Engineering a nanobody against a VOC domain-containing protein

The target was a VOC domain-containing protein from Pseudomonadota, possibly one domain of a longer chain: MKIDYIEFSSPELAATKDFFAQAFGWTFNDYGPEYQELADAGVSGGIASGPLAPPLVILKTDDLEAALEKIRAAGAEITKTIFDFPGGRRFEFREPGGTEMAVWSER

The starting binder was a nanobody of 117 residues: QVQLAESGGGLVQPGGSLRLSCSASGGDLSLRYMGWYRQAPGKQRELVASIHLMRENGTNYADSVKGRFTISRDNVEKRVYLEMNNLKPEDTAVYYCNAKFGSTEYWGQGTQVTVSS

Predicted structure:
């Protein structure tokens, strides 16, 4: 299971996007005022308009239920149970050190 | 390499309905975005509807089609649909399927939709 997507949450999305473009040369796919997708940043990801929060690291698996049980058994708290979305299914968790993350699957 | 194929276009009367379909093939595992654009004669290509596969509420519509058009995705078949209802003459255009992966865009050949009495 590896890092697949990183989602930034920014209360000033346009400013965050402009900084990443100017400082790092990143390019974006424009999905309106509430979302910008990283197009050329070395990893897939996006910037969502929202409250200030740590970047969300999203892992990918072929077996979402097995991943959930493995992560729970390792001591994580499941903060959002498996839900559907356009690309598949996802859950969210907090590891014992306090980091919040997500896992998704196409199935 | 990703290849896109559209189907479902045609001639329809005002108030009618059509369902466009776009299939993606070529083995790319990581598409994050698929959408429909249209281009009428003498106009620029414009976004009609899109679906971002990583967002819970990842659908987006042009104002001119909201409430009339619906985009959806079959993840297993890697197929995107556009249900077009209450069609109007101003919806007449070539409709293109689009997909993005990083900075690379993929386009279908287009399918003609004509709304005429």
């Amino acid at each position: 299971m590896k890092i697949d997507y990183i989602e930034f949450s920014s209360p000033e999305l346009a400013a965050t996007k402009d900084f990443f473009a100017q400082a790092f040369g990143w390019t974006f796919n424009d999905y309106g005022p509430e979302y910008q997708e990283l197009a050329d940043a070395g990893v897939s990801g996006g910037i969502a308009s929202g409250p200030l929060a740590p970047p969300l690291v999203i892992l990918k698996t072929d077996d979402l239920e097995a991943a959930l049980e493995k992560i729970r058994a390792a001591g994580a708290e499941i903060t959002k149970t498996i839900f559907d979305f356009p690309g598949g299914r996802r859950f969210e968790f907090r590891e014992p050190g306090g980091t919040e993350m997500a896992v998704w699957s196409e199935r | 390499q990703v290849q896109l194929a559209e189907s479902g276009g045609g001639l329809v009367q005002p108030g009618g309905s059509l369902r466009l379909s776009c299939s993606a093939s070529g083995g790319d595992l990581s598409l994050r975005y698929m959408g429909w654009y249209r281009q009428a004669p003498g106009k620029q290509r414009e976004l009609v509807a899109s679906i971002h596969l990583m967002r819970e509420n990842g659908t987006n519509y042009a104002d001119s089609v909201k409430g009339r058009f619906t985009i959806s995705r079959d993840n297993v078949e890697k197929r995107v649909y556009l249900e077009m209802n209450n069609l109007k003459p101003e919806d007449t255009a070539v409709y293109y399927c689009n997909a993005k992966f990083g900075s690379t865009e993929y386009w279908g050949q287009g399918t003609q939709v004509t709304v005429s009495s």

Residues are numbered sequentially along each chain, without an antibody numbering scheme. All structures and binding effects described here were computed, and none has been tested by experiment.

The site combined strands bearing the target's Y5, Y31, Y35, E37 and W104 with loops containing its A39, D40, P86 and G87. The nanobody's CDR2 made much of the initial contact, with CDR1, CDR3 and the framework also contributing. Each step was compared with the reference, the best design up to that point, which was initially the starting nanobody. Every mutation was in the binder.

Step 1 combined L29G in CDR1 with H52Y and G58L in CDR2, and predicted affinity decreased. In the reference, binder H52 lay against the target's Y31, Y35 and E37 and hydrogen-bonded to E37, whereas binder L29 and G58 only grazed the target. The variant could not be placed reliably, so the loss could not be traced to a particular contact.

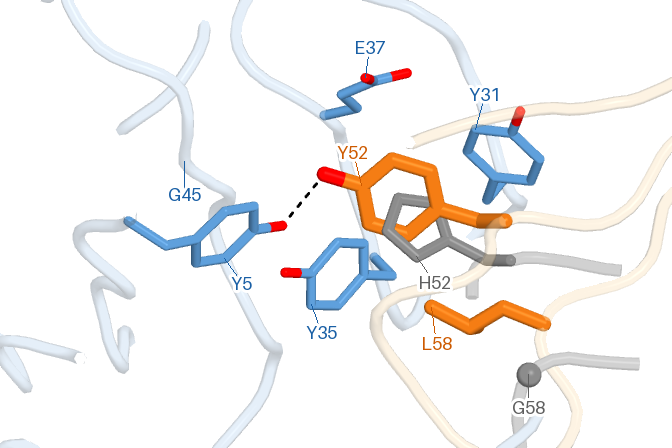
H52Y and G58L near target Y5, Y31, Y35 and E37, with old side chains in gray, new ones in orange and target residues in blue. Only one of the repeated predictions is pictured each time, with dashes for its possible hydrogen bonds; a bond that most other predictions lack is treated as absent in the text.

Step 2 joined L29G and H52Y to T104S in CDR3 and was predicted to diminish binding sharply. Binder T104 had made no consistent contact, and again no dependable binding mode emerged. Both variants so far shared L29G and H52Y, leaving their separate effects unresolved.

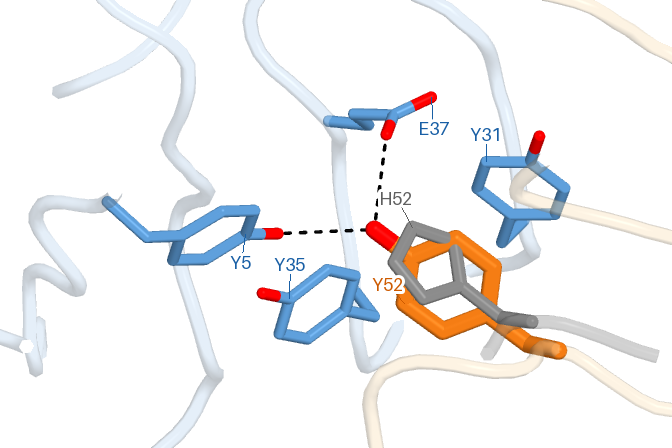
H52Y beside target Y5, Y31, Y35 and E37.

In step 3, L29G alone lowered predicted affinity. The leucine had only brushed target E106, yet without it the model found no convincing placement. So faint a contact explained little. Glycine frees the backbone, and a more flexible CDR1 may have been costly in this sequence.

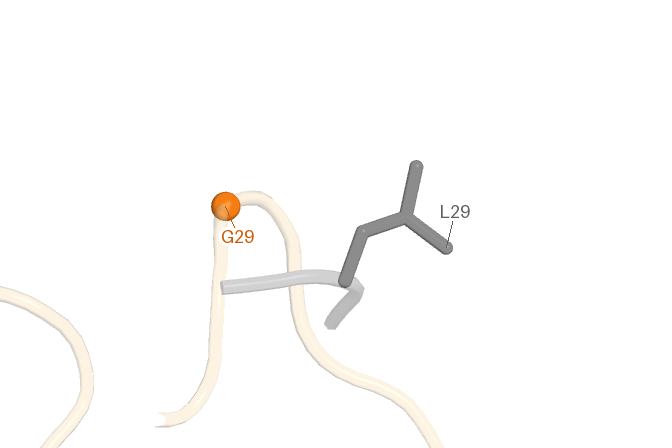
L29G, with the variant laid onto the earlier design's pose and no target residue close enough to draw.

Step 4 introduced I51T in CDR2 with K100R and S103V in CDR3, and predicted affinity fell. Binder I51 had rested on target P86, K100 had lightly touched target N29 and Y31, and S103 had formed a backbone hydrogen bond with target A39. Threonine offers a proline ring less nonpolar surface than isoleucine does, but with three mutations and an uncertain pose, the cause remained open.

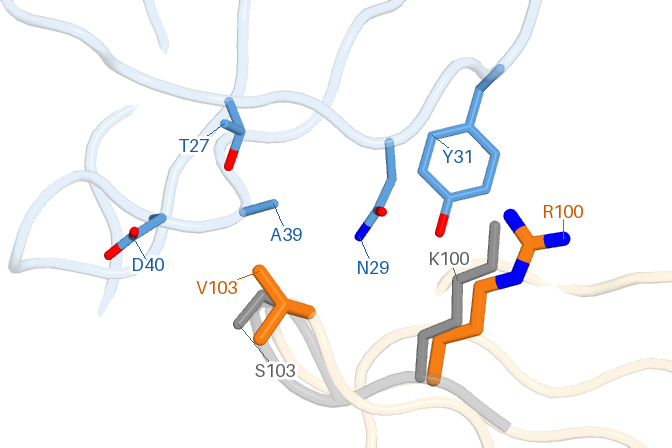
S103V and K100R near target N29, Y31, A39 and D40.

Step 5 tested S103K, which left predicted affinity essentially unchanged. The backbone bond to target A39 gave way to packing against A39 and D40 and a salt bridge with D40. The new charge pair may simply have offset the lost bond, and the starting design remained the reference.

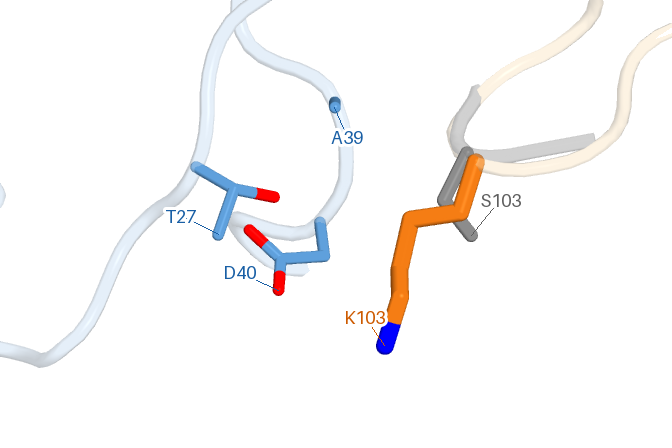
S103K beside target T27, A39 and D40.

Step 6, comprising L53I and E56T in CDR2 and G102M in CDR3, was predicted to diminish binding. Binder I53 kept the backbone bond to target G87 and also reached W104, while M102 kept the bond to target N29 and added packing on A39. Binder T56, however, lost the glutamate's salt bridge to target K80 and its packing on F83. Those losses may have outweighed the gains, although no mutation was isolated.

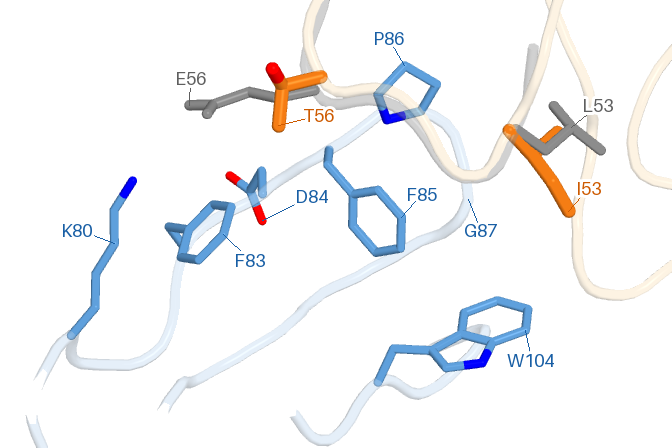
L53I and E56T near target K80, F83, P86, G87 and W104.

In step 7, R32S and Y33K in CDR1, together with S103R, caused a large decrease in predicted affinity. Binder R32 had paired with target D4 and leaned on Y5, and binder Y33 had packed against target Y31. Serine could supply neither the arginine's charge nor its reach, a plausible cost, but the new complex was too uncertain to confirm this.

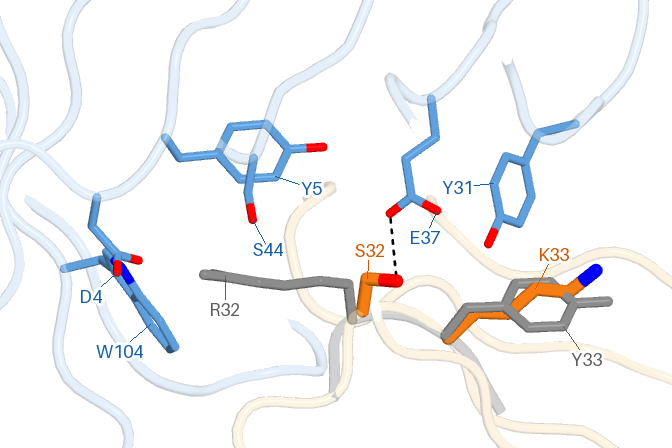
R32S and Y33K near target D4, Y5, Y31 and E37.

Step 8 made the CDR2 mutation N57F, with no appreciable change in predicted affinity. Neither side chain contacted the target consistently, so the added aromatic ring apparently had nothing to pack against. The reference stayed the same.

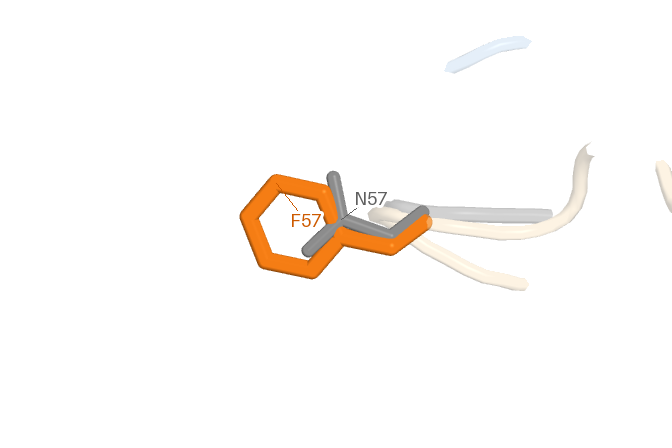
N57F, with no target residue close enough to draw.

Step 9 brought together H52Y, G58L and K100R and was predicted to boost binding. Binder Y52 retained the packing on target Y31, Y35 and E37, but hydrogen-bonded to Y5 instead of E37. Binder L58 added a nonpolar contact with target Y35, while R100, like the lysine, only skimmed target N29 and Y31. Elsewhere, binder S30 engaged target K60, W104 and E106, while the salt bridge from binder E56 to target K80 and some packing were lost.

The larger CDR2 side chains probably covered the target's tyrosines better, although no single mutation could be credited. Step 1 had contained the same CDR2 pair with L29G in place of K100R, so the accompanying residues mattered. All three mutations entered the new reference.

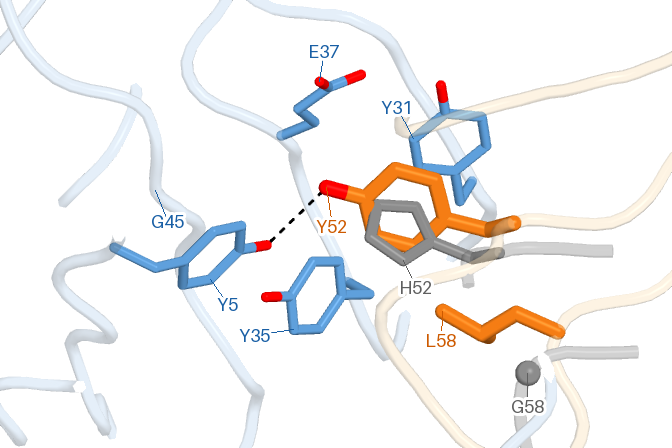
H52Y and G58L among target Y5, Y31, Y35, E37 and G45.

Step 10 tried S103K on this reference, and predicted affinity held about level. The lysine again traded the backbone bond with target A39 for a salt bridge with D40, and binder S30 lost its packing on target W104. The exchange appeared roughly even and was not kept.

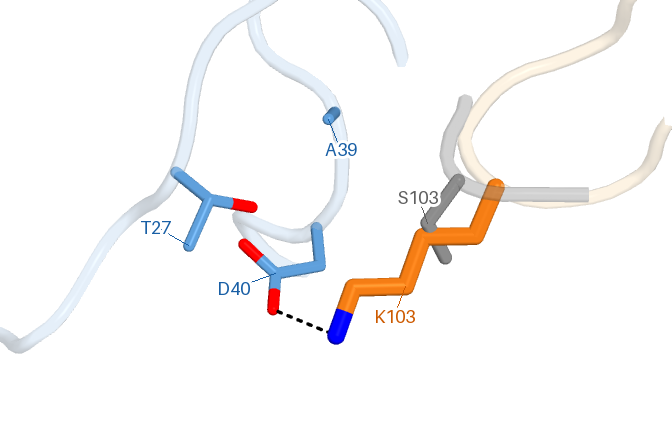
S103K near target T27, A39 and D40.

With L29G, Y33E and S103K in step 11, predicted affinity increased. The backbone of binder G29 hydrogen-bonded to target K60, as binder S30 gave up its contacts. Binder E33 preserved the packing on target Y31 and added a hydrogen bond to it, and K103 paired with target D40. Target E37 gained a hydrogen bond from binder Y52 and a salt bridge from R100, while binder N75 bonded to the backbone of target G88.

This variant became the reference. L29G had been unfavorable alone in the starting design and S103K neutral twice, which suggested that the gain came from Y33E or from the mutations acting together in this background.

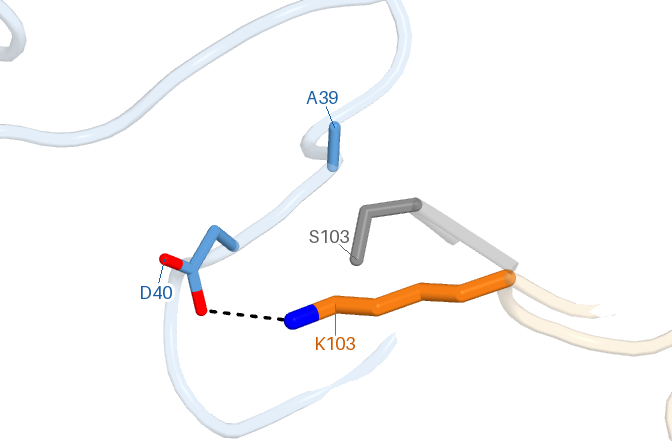
S103K next to target A39 and D40.

Step 12, R100I, was predicted to diminish binding greatly. The arginine had hydrogen-bonded to target Y31 and formed a salt bridge with E37. Isoleucine can do neither, and the variant had no reliable docked position. This single mutation suggested that a long, positively charged side chain had become important here.

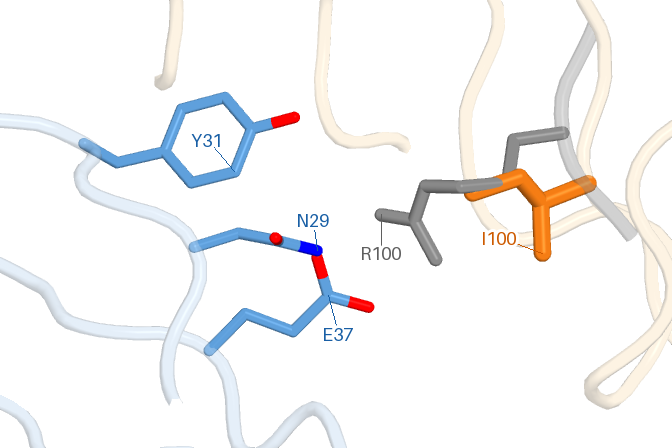
R100I near target N29, Y31 and E37.

In step 13, L53Y reduced predicted affinity. The tyrosine maintained the packing on target P86 and the backbone bond to G87, and added packing on G87. Despite some other gains along this loop, binder I51 lost target P86, R55 lost its packing on target E7, and R32 lost its salt bridge with target D4. The bulkier ring may have displaced its neighbors.

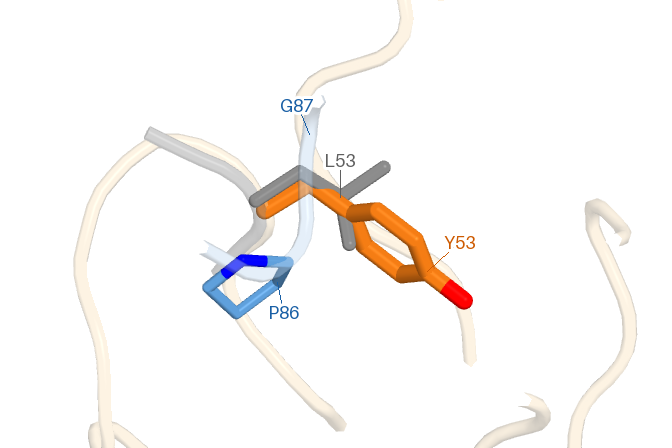
L53Y against target P86 and G87.

Step 14 made Y52V, and predicted affinity dropped steeply. Valine still touched target Y31 but lost Y35 and the hydrogen bonds to Y5 and E37. Binder E56 regained its salt bridge to target K80, evidently without compensating. A short nonpolar side chain seemed unable to span this patch or satisfy its polar groups.

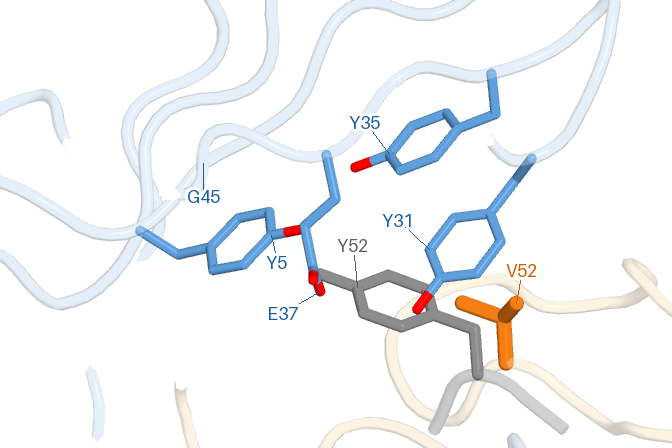
Y52V among target Y5, Y31, Y35 and E37.

Step 15 combined I51L, M54I and R100Y, producing a large decrease in predicted affinity. In the reference, binder I51 contacted target P86, and M54 lay against target Y5 and W104. No trustworthy pose was obtained for the variant. Removing the arginine's charge was a likely contributor, given step 12, so little could be concluded about the two CDR2 mutations.

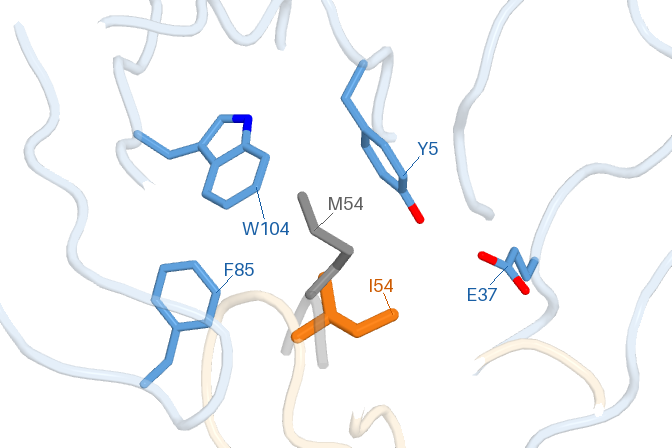
M54I near target Y5, E37, F85 and W104.

In step 16, E33A was predicted to diminish binding. The glutamate had both packed against and hydrogen-bonded to target Y31, which alanine scarcely reached. The position therefore seemed to benefit from length and a group able to accept a hydrogen bond from the tyrosine.

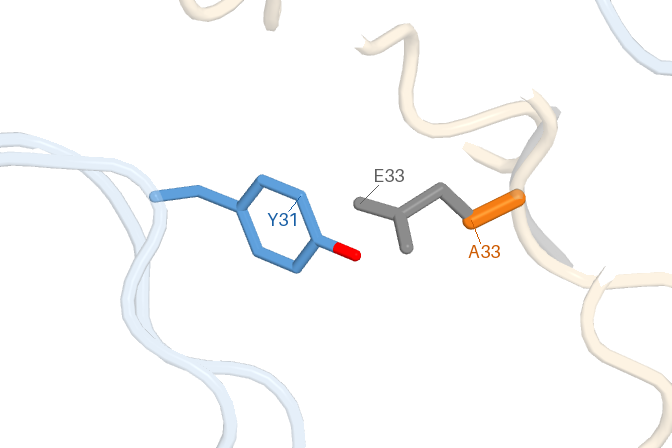
E33A beside target Y31.

Step 17 introduced M34S in CDR1, and predicted affinity rose. Neither residue made a stable contact with the target. Elsewhere, binder L53 gained packing on target G87 and N75 a hydrogen bond to target D84, while K103 lost its packing on target D40 but kept the salt bridge. The effect was presumably indirect, perhaps a change in how the loops were supported. M34S was carried into the reference.

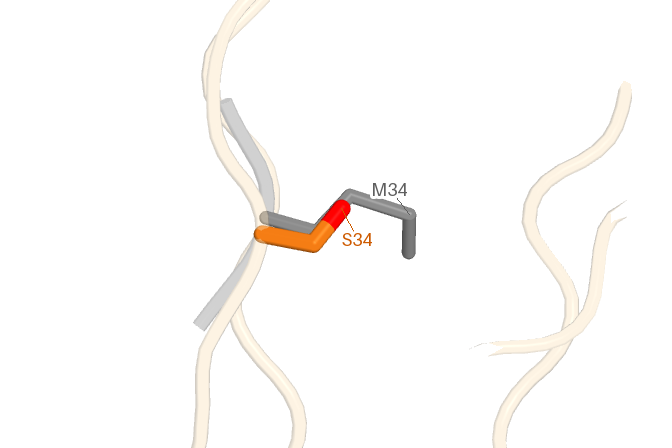
M34S, with no target residue close enough to draw.

Step 18, with L53W, R100Q and K103N, was predicted to diminish binding severely. Binder W53 preserved the leucine's contacts with target P86 and G87, but neighboring I51 lost P86, as in step 13. Binder Q100 lost the interactions of arginine with target Y31 and E37, and N103 exchanged the salt bridge to target D40 for a hydrogen bond to S44. Loss of R100 was again a likely cause, though it could not be separated from the other mutations.

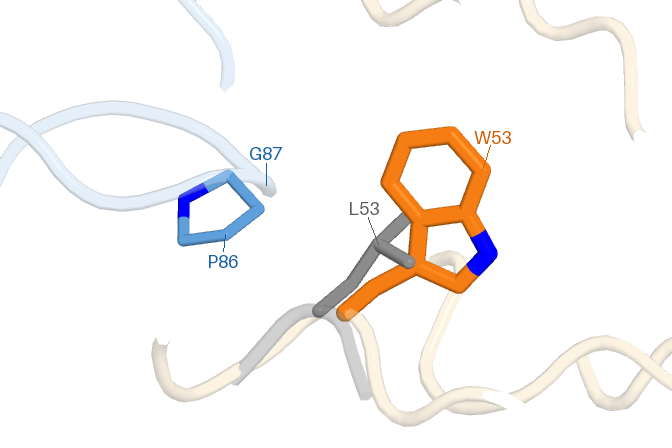
L53W against target P86 and G87.

Step 19 applied Y52N, L53F and L58M, and predicted affinity decreased greatly. The nanobody shifted on the target. Binder N52 retained target Y31 and the hydrogen bond to E37 but lost Y5 and Y35. Binder F53 lost the backbone bond to target G87 and hardly met that loop, while M58 packed on target Y31 and Y35 instead of E34 and Y35. Both the smaller residue at 52 and the ring at 53 echoed earlier unfavorable mutations, and either could have contributed.

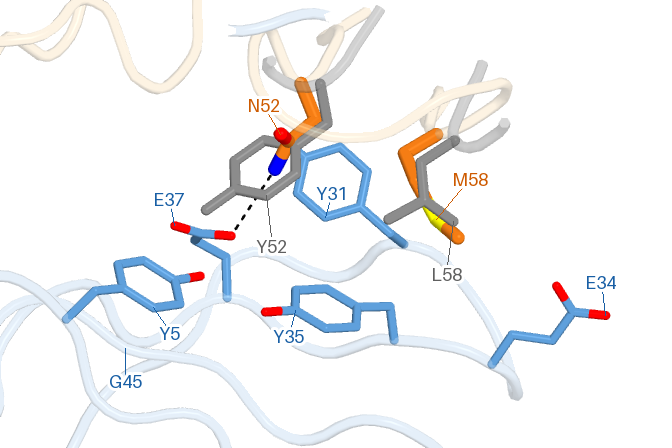
Y52N and L58M near target Y5, Y31, E34, Y35 and E37.

The best design was therefore that of step 17, carrying L29G, Y33E, M34S, H52Y, G58L, K100R and S103K. Its interface was modeled with confidence, and its predicted affinity was far above that of the starting nanobody.

Its sequence was: QVQLAESGGGLVQPGGSLRLSCSASGGDGSLRESGWYRQAPGKQRELVASIYLMRENLTNYADSVKGRFTISRDNVEKRVYLEMNNLKPEDTAVYYCNARFGKTEYWGQGTQVTVSS

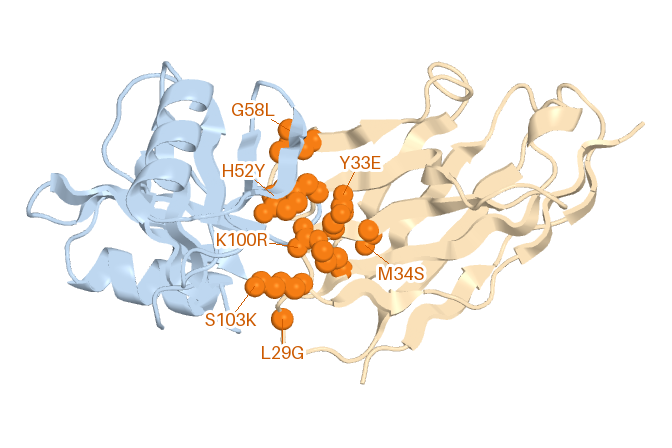
The whole final complex, with the target in pale blue, the binder in pale orange and side chains that differ from the start as orange spheres.

Overall, the predictions favored a binder that met the target's Y5, Y31, Y35 and E37 with both packing and polar interactions. The strongest evidence supported a large, hydrogen-bonding aromatic residue at binder position 52 and a long cation at 100, namely tyrosine and arginine. Glutamate at binder position 33 further engaged target Y31. Binder M54 and L58 supplied nonpolar contacts around this center, although neither was tested alone.

At the target's P86 and G87 loop, the models favored aliphatic side chains at binder positions 51 and 53, with the backbone bond to G87 intact. Serine at binder position 34 helped without direct contact, glycine at 29 was acceptable only in a suitable background, and lysine at 103 appeared optional. The predictions argued against shortening binder residues 33 or 52, removing the charge at 100, or placing an aromatic ring at 53.